Shaping a nanobody to a Pasteurellaceae DUF3892 domain-containing protein

How does a binder grip a surface made largely of groups that water already satisfies? This site on a DUF3892 domain-containing protein from Pasteurellaceae spreads acidic and basic side chains across helices, strands and loops, with a few methionines and leucines among them. A binder has to cover the nonpolar patches while finding partners for the polar groups it buries. Here the binder is a nanobody (VHH) of 118 residues. All structures and outcomes below are computed rather than measured, so read every effect on binding as a prediction.

Target sequence: MRTVKQLIREAMMEEEMNKPDIYIYKVKYDDNNAIARLKVKFTKPSLSKEFDLSRDLIVSMLNTGKLSIKTRIYKNGKWIDGDDVSLYGDKFITTDGNGKKTDNLGNLPKF

Starting nanobody: EVQLVESGGGVVQPGGSLRLSCAASGFNFKNYRMAWYRQAAGIERELIASIYGPSRTAYVDSVKGRFTISRDNSENTMYLQMNSLRAEDTGLYYCARRVRSPTRGDYWGQGTLVTVSS

Predicted structure:
């Protein structure tokens, strides 16, 4: 069992990493149930206003392997960090680590 | 299915070096934070190094300057170069996919044993 001191040490060690570069808050689907657009905020140097980005830009960002992206979810009256976002097959945007040939960001709000 | 397989452990004298490898499959490796943990006898498994992207790294103080975490996204492999090894580095070394869950969500390999002794 981890002690409080141990948890604090891990959190301090990884502080910069734990903050993603981008949070995804909302998704817009096209007529084929594929993600078309995303509402995001950049996290650095501080949390930005909301931006509307194309699917292709998010896919390009993830394909670099250099940017970290998480969903941000509304739970129990609060926005909390969601899951890491990755690509399945270099093109399907997903939070499912075992992925399928489909986009899947869970139950994020739609716009 | 997510699989992580460590290799490269062995017996080495103090001051020596080892390079550990972690072969990953079943997920899009380049998009995940990866880490090395170690577990010595009688001690809880501890996070010792993390890597996110090609070069965002973090280390616990006890290994800074001696250990280097790296990854090759084209080979789905993470490495730990361990130099200037000490007796207290003896333990079972695990690679992990550091994911998403604030509670436990990590995937673990079986571990590879490193023994540092005269």
């Amino acid at each position: 069992m981890r002690t409080v001191k141990q948890l604090i040490r891990e959190a301090m060690m990884e502080e910069e990493m734990n903050k993603p570069d981008i949070y995804i808050y909302k998704v817009k689907y096209d007529d084929n149930n594929a993600i078309a657009r995303l509402k995001v905020k950049f996290t650095k140097p501080s949390l930005s206003k909301e931006f509307d980005l194309s699917r292709d830009l998010i896919v390009s960002m993830l394909n670099t392997g250099k940017l970290s992206i998480k969903t941000r979810i509304y739970k129990n009256g609060k926005w909390i960090d969601g899951d890491d976002v990755s690509l399945y097959g270099d093109k399907f945007i997903t939070t499912d680590g075992n992925g399928k040939k489909t986009d899947n960001l869970g139950n994020l709000p739609k716009f | 299915e997510v699989q992580l397989v460590e290799s490269g452990g062995g017996v080495v004298q103090p001051g020596g070096s080892l390079r550990l490898s972690c072969a990953a499959s079943g997920f899009n490796f380049k998009n995940y934070r990866m880490a090395w943990y170690r577990q010595a006898a009688g001690i809880e498994r501890e996070l010792i190094a993390s890597i996110y992207g090609p070069s965002r790294t973090a280390y616990v103080d006890s290994v800074k300057g001696r250990f280097t975490i790296s990854r090759d996204n084209s080979e789905n492999t993470m490495y730990l170069q361990m130099n200037s090894l000490r007796a207290e580095d003896t333990g079972l070394y695990y690679c992990a996919r550091r994911v998403r869950s604030p509670t436990r969500g990590d995937y673990w390999g079986q571990g590879t044993l490193v023994t540092v002794s005269s």

Numbering runs sequentially along each chain and follows no antibody scheme. Each substitution is made in the current lead, meaning the best nanobody design so far.

1. Would N to Q at position 31 be considered an affinity-maturing change? This CDR1 asparagine hydrogen-bonds to the backbone of target L62 and L87 and rests against target L62 and S86. No, it erodes predicted affinity. No reliable bound structure emerges, but a plausible reason is that the extra methylene pushes the amide past its backbone partners.

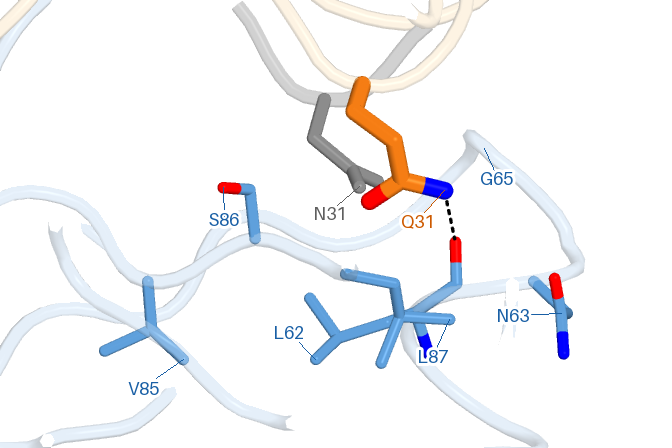
N to Q at position 31, with the old side chain gray, the new one orange and target residues, including L62, S86 and L87, blue. In every panel, a dashed line is a polar contact in that particular model; the text goes by what most predictions agree on, which may be fewer bonds.

2. True or false: N to I at position 28, where the CDR1 asparagine touches target L87 and hydrogen-bonds to its backbone, would boost affinity? False; predicted affinity goes down. The variant's placement is uncertain, though an isoleucine side chain cannot supply that hydrogen bond, which may explain the loss.

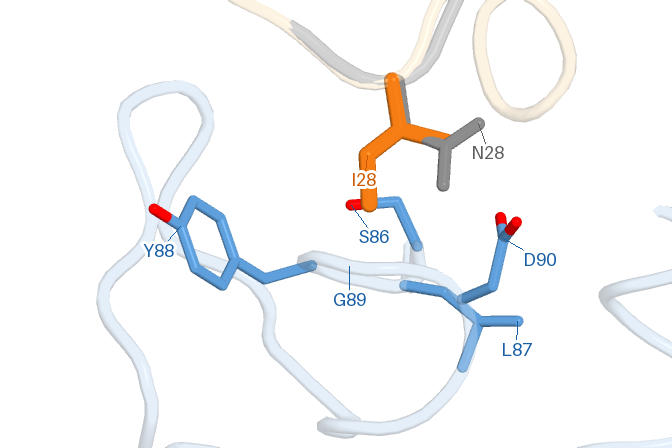
N to I at position 28, laid onto the earlier design's pose, near target S86, L87 and D90.

3. Is binding gained or reduced with R to S at position 100, a CDR3 arginine with no lasting target contact? Gained, in the prediction, and this design becomes the current lead. The serine only grazes target K70, G82 and D84, while binder R104 gains a salt bridge with target D83 and binder Y52 leaves target M17. Removing a bulky, unpartnered charge may let the loop settle.

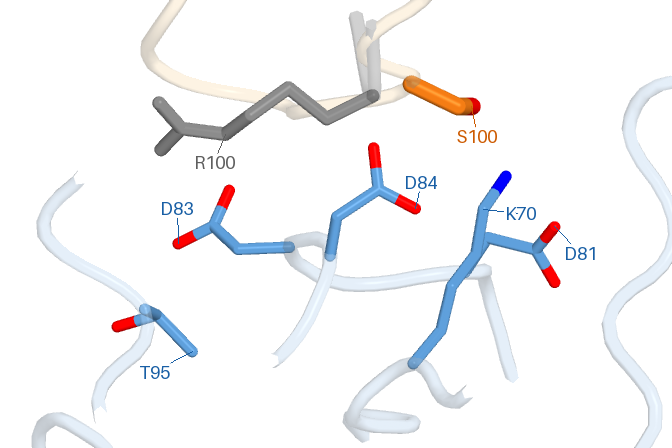
R to S at position 100, near target K70, D81, D83 and D84.

4. Does Y to F at position 52, where the CDR2 tyrosine lies against target S68, weaken the interaction? No, the modelled interaction tightens greatly, and this design becomes the current lead, carrying S100 with it. The phenylalanine contacts target K66, L67 and S68. Without a hydroxyl to accommodate, the ring probably sits more snugly along this stretch.

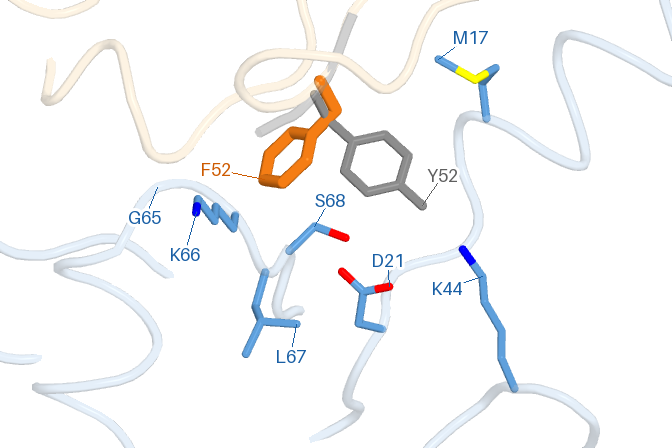
Y to F at position 52, near target M17, K66, L67 and S68.

5. Can I order F to S at position 52, replacing the ring on target K66, L67 and S68, without worrying about losing binding? No, binding is predicted to drop sharply. Serine merely brushes target M17, and binder R56 loses a hydrogen bond to the backbone of target K66. Serine is probably too small to fill the ring's place.

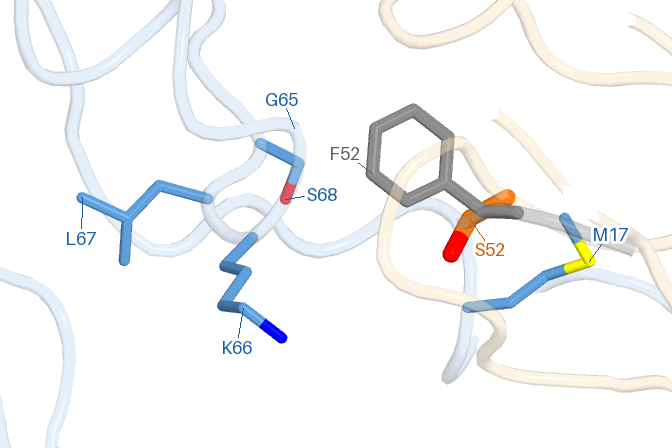
F to S at position 52, near target M17, K66, L67 and S68.

6. Does R to N at position 33 reduce affinity? This CDR1 arginine leans on target M17 and hydrogen-bonds to target N18. Yes, it greatly reduces predicted affinity, and no dependable pose is found. Asparagine presumably lacks the reach to engage this helix, and it also gives up a positive charge near acidic residues.

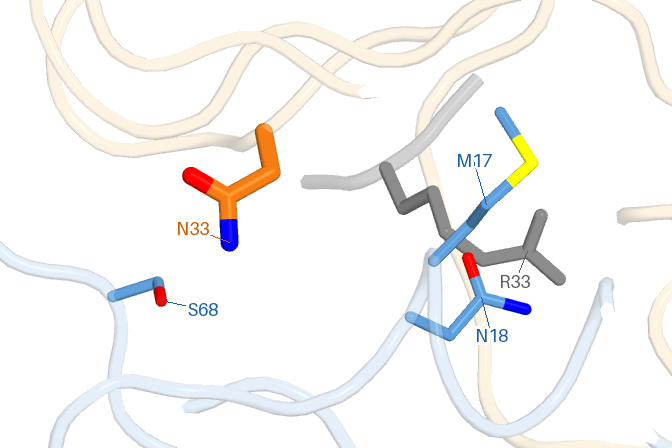
R to N at position 33, near target M17, N18 and S68.

7. Would S to N at position 100 count as affinity maturation? In the current lead, the serine hydrogen-bonds to target K70. No, predicted affinity stays flat, and serine is kept. Asparagine only skims target N18, K70, D81 and G82. New contacts elsewhere, such as binder Y37 bonding to target E14, may offset the lost bond.

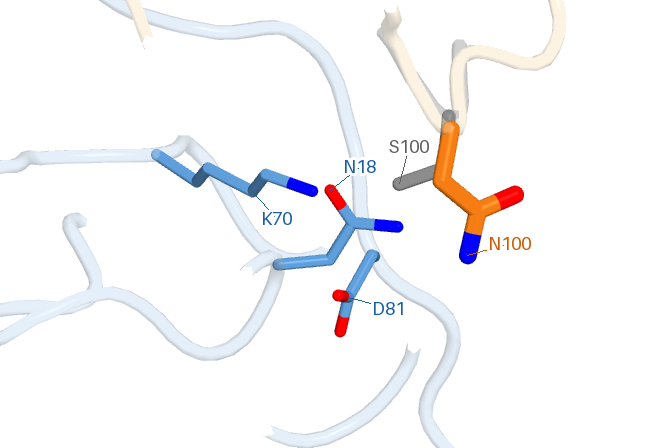
S to N at position 100, near target N18, K70 and D81.

8. True or false: P to S at position 54, where the CDR2 proline rests on target K66, would boost affinity? False; computed affinity stays level, and proline remains. Serine finds no stable partner, while binder R104 gains a salt bridge with target D96 and binder S50 loses touch with target M17. The proline's contact appears dispensable.

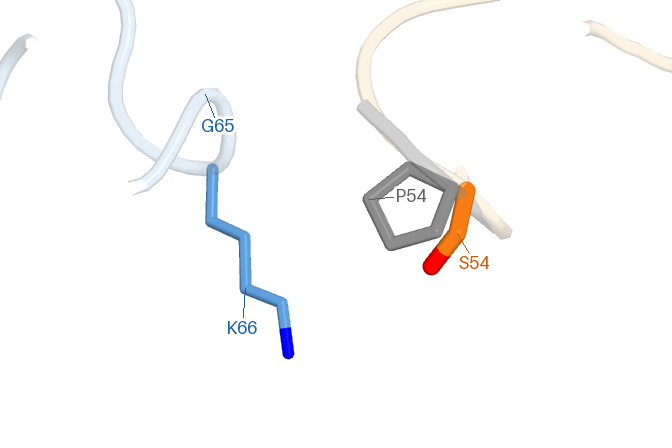
P to S at position 54, near target G65 and K66.

9. Is binding gained or reduced with P to W at position 54, replacing that same proline beside target K66? Reduced, according to the prediction. Tryptophan still lies against target K66, so the contacts do not explain the decline. Since serine is tolerated, the large ring may simply fit awkwardly.

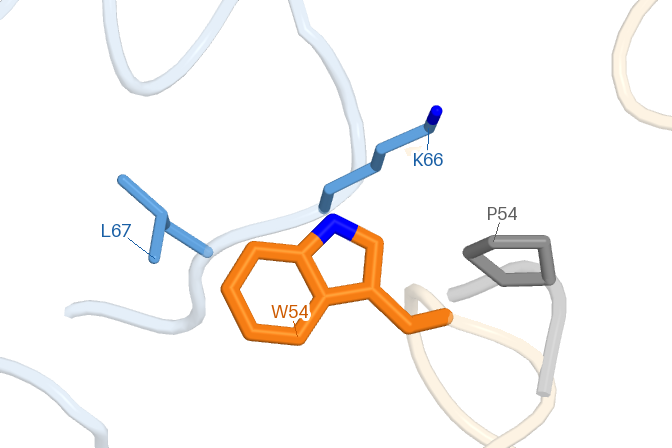
P to W at position 54, with the old binder laid onto the new pose, near target K66 and L67.

10. Does K to S at position 30 weaken the interaction? This CDR1 lysine runs along target N63 and G65 and forms a salt bridge with target D90. Yes, it weakens the modelled interaction severely. The complex cannot be placed with confidence, but losing both length and positive charge is a likely cause.

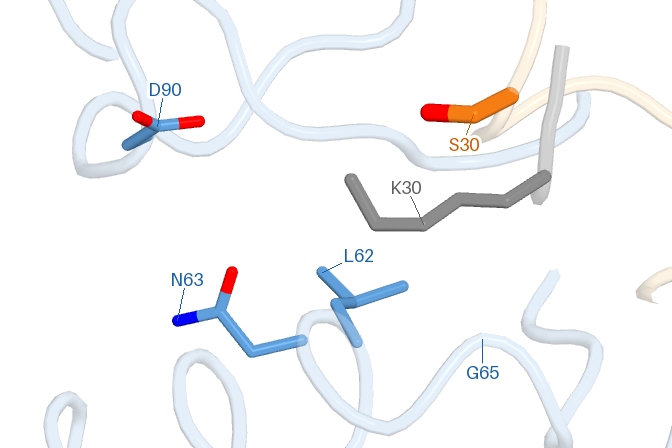
K to S at position 30, near target N63, G65 and D90.

11. Can I safely order K to N at position 30, again replacing the lysine that meets target N63, G65 and D90? No, binding is expected to drop. Asparagine scarcely reaches target N63 and G65, and binder N28 loses its hydrogen bonds to target L87 and D90. A short side chain here seems to unsettle neighbouring parts of CDR1.

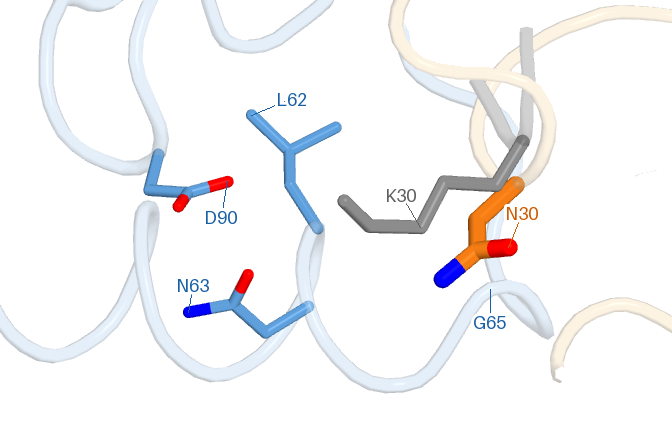
K to N at position 30, near target N63, G65 and D90.

12. Does F to T at position 52, exchanging the ring that covers target K66, L67 and S68, reduce affinity? Yes, predicted affinity falls steeply. Threonine contacts target M17 instead, binder R33 loses its hold on that methionine, and binder K30 loses its salt bridge with target D90. As with serine, a small polar group seems unable to replace a broad nonpolar face.

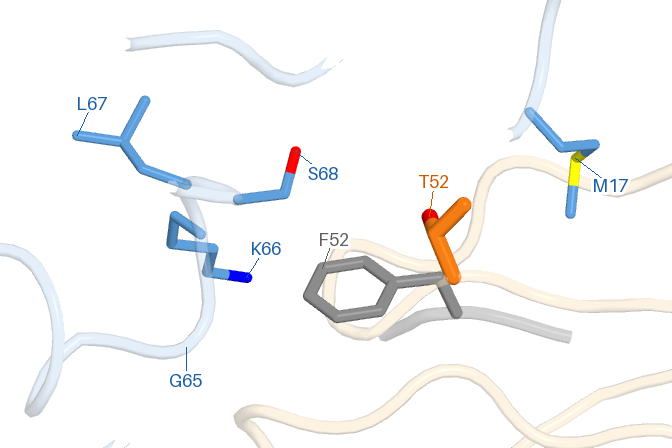
F to T at position 52, near target M17, K66, L67 and S68.

13. Would P to R at position 102, where the CDR3 proline sits against target G82, be an affinity-maturing change? No, it erodes computed affinity. Arginine makes no persistent contact, and binder R104 loses its hydrogen bond to the backbone of target T95. Proline's rigidity may help hold the loop in position.

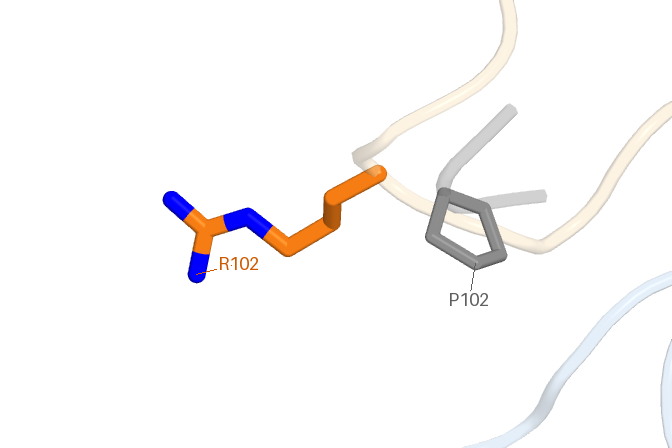
P to R at position 102, with the old binder laid onto the new pose and no target residue close enough to draw.

14. True or false: S to L at position 100, replacing the serine bonded to target K70, would boost affinity? False; predicted affinity stays level, so serine stays too. Leucine lightly touches target E14, N18 and K70. With serine, asparagine and leucine faring alike, the earlier gain here probably comes from removing arginine.

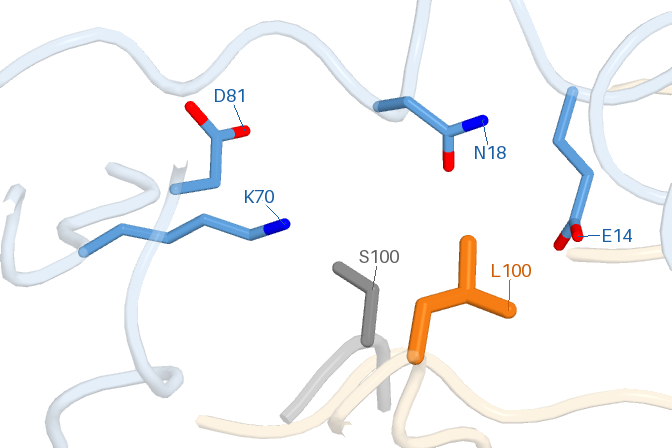
S to L at position 100, near target E14, N18, K70 and D81.

15. Is binding gained or reduced with N to T at position 28? The asparagine now hydrogen-bonds to target D90 and the backbone of target L87. Neither; predicted binding is about unchanged, and asparagine is retained. Threonine keeps the backbone bond, which may be why it is tolerated where isoleucine is not. Binder K30 trades its salt bridge with target D90 for hydrogen bonds to target N63.

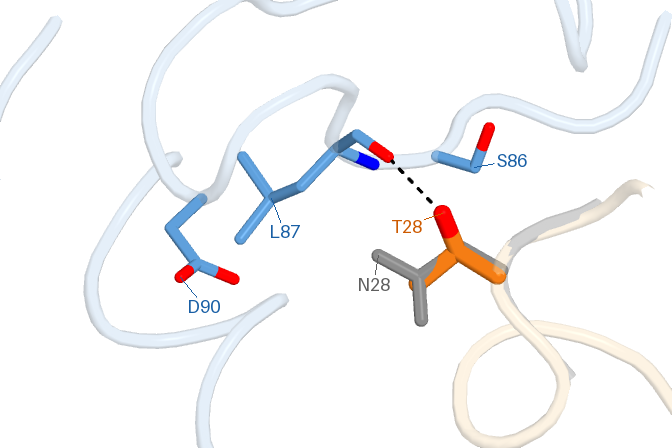
N to T at position 28, near target S86, L87 and D90.

16. Does V to S at position 99, a CDR3 valine that just brushes target D84, weaken the interaction? No, the modelled interaction tightens, and this design becomes the current lead. The serine has no steady partner itself, but binder S100 gains a hydrogen bond to target D81, binder Y37 bonds to target E14, and binder P102 meets target I80. The benefit looks indirect, perhaps through loop shape.

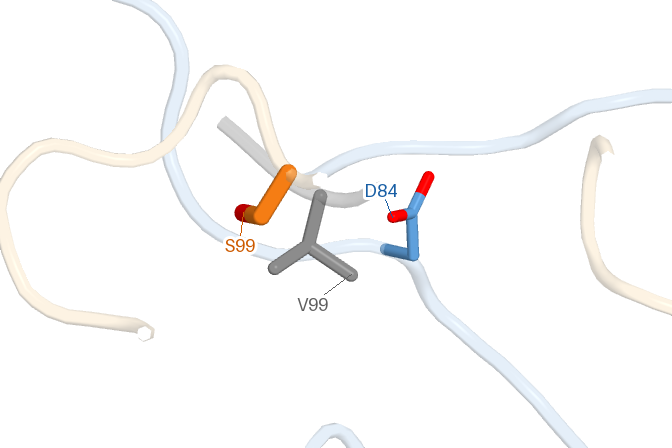
V to S at position 99, near target D84.

17. Can I order R to H at position 56 without risking binding? This CDR2 arginine forms a salt bridge with target D21 and bonds to the backbone of target K66, while lying near the like charge of target K44. No, binding is predicted to fall greatly, and no trustworthy pose results. Histidine, shorter and mostly neutral, probably cannot maintain the salt bridge or the backbone bond.

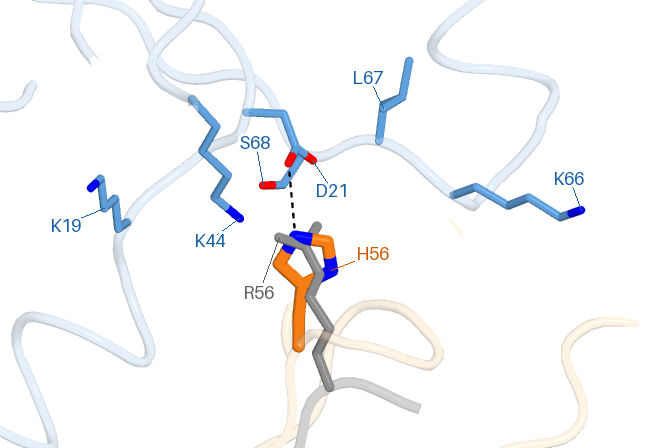
R to H at position 56, near target D21, K44 and K66.

18. Does Y to I at position 32 reduce affinity? This CDR1 tyrosine lies over target D84 and S86 and hydrogen-bonds to the latter. Yes, it reduces predicted affinity. Isoleucine still touches target D84 but loses target S86, suggesting that tyrosine's reach and hydroxyl suit this polar patch.

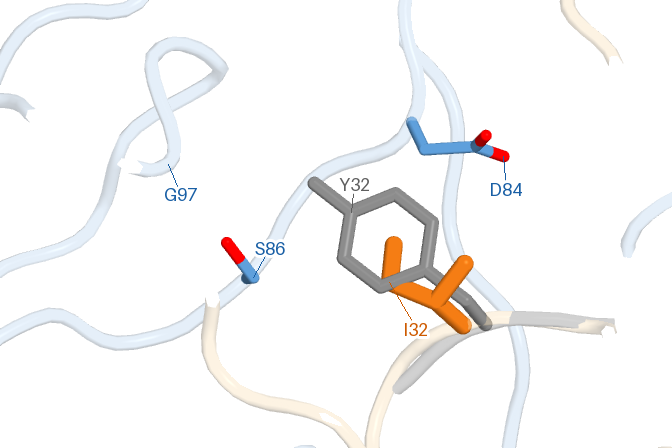
Y to I at position 32, near target D84, S86 and G97.

19. Would R to Y at position 104 be considered affinity-maturing? This CDR3 arginine presses against target D83, forms a salt bridge with it, and bonds to the backbone of target T95. No, computed affinity stays flat, and arginine is kept. Tyrosine spreads over target D83, T95 and D96, so broader packing may compensate for the lost polar contacts, although contacts also shift elsewhere.

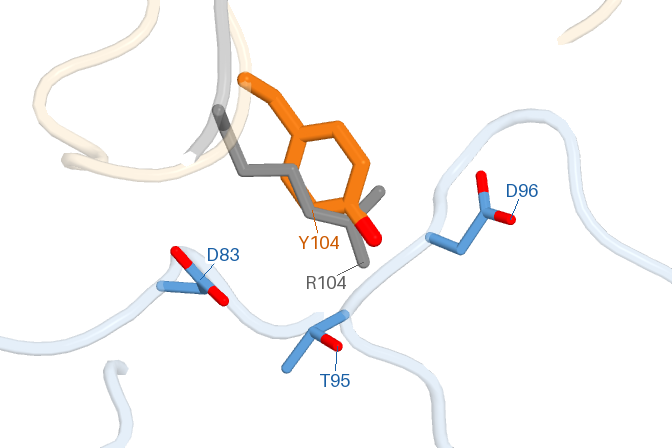
R to Y at position 104, near target D83, T95 and D96.

The best of the series is design 16, which carries Y to F at position 52, V to S at position 99 and R to S at position 100. It ranks far above the starting nanobody in predicted binding, and its interface is modelled with confidence.

Final nanobody: EVQLVESGGGVVQPGGSLRLSCAASGFNFKNYRMAWYRQAAGIERELIASIFGPSRTAYVDSVKGRFTISRDNSENTMYLQMNSLRAEDTGLYYCARRSSSPTRGDYWGQGTLVTVSS

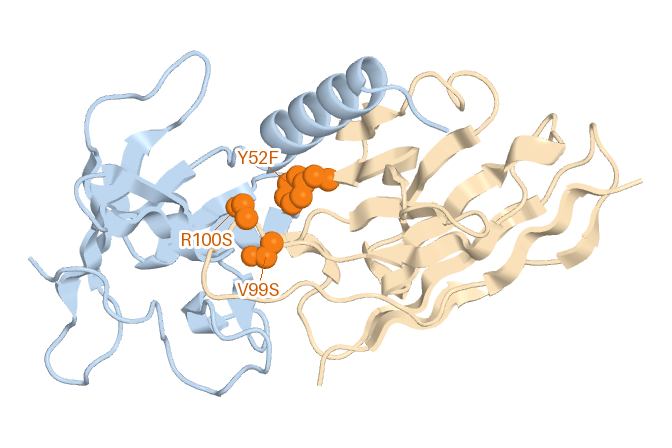
The whole final complex, with the target pale blue, the binder pale orange and the side chains that differ from the start as orange spheres.

What does this target want from a binder? In CDR2, the predictions favor a plain aromatic ring at position 52 against target K66, L67 and S68, where phenylalanine far outranks tyrosine, serine and threonine. They also favor arginine at position 56, reaching target D21 and the backbone of target K66. Position 54 accepts proline or serine but does worse with tryptophan.

In CDR1, the predictions favor polar side chains of well-matched length. Binder N31 and either N28 or T28 bond to the target backbone, binder Y32 meets target S86, and binder R33 reaches the helix bearing target E14, M17 and N18. Position 30 does best with a long lysine, although its salt bridge with target D90 appears exchangeable for other polar contacts.

In CDR3, they favor serine over valine at position 99, an uncharged residue at 100, proline at 102, and arginine or tyrosine at 104 beside target D83. The changes to avoid, on these predictions, are shortening binder K30, R33 or R56, removing the ring at position 52, putting isoleucine at 28 or 32, and placing arginine at 100 or 102, where it finds no steady partner despite the acidic surface.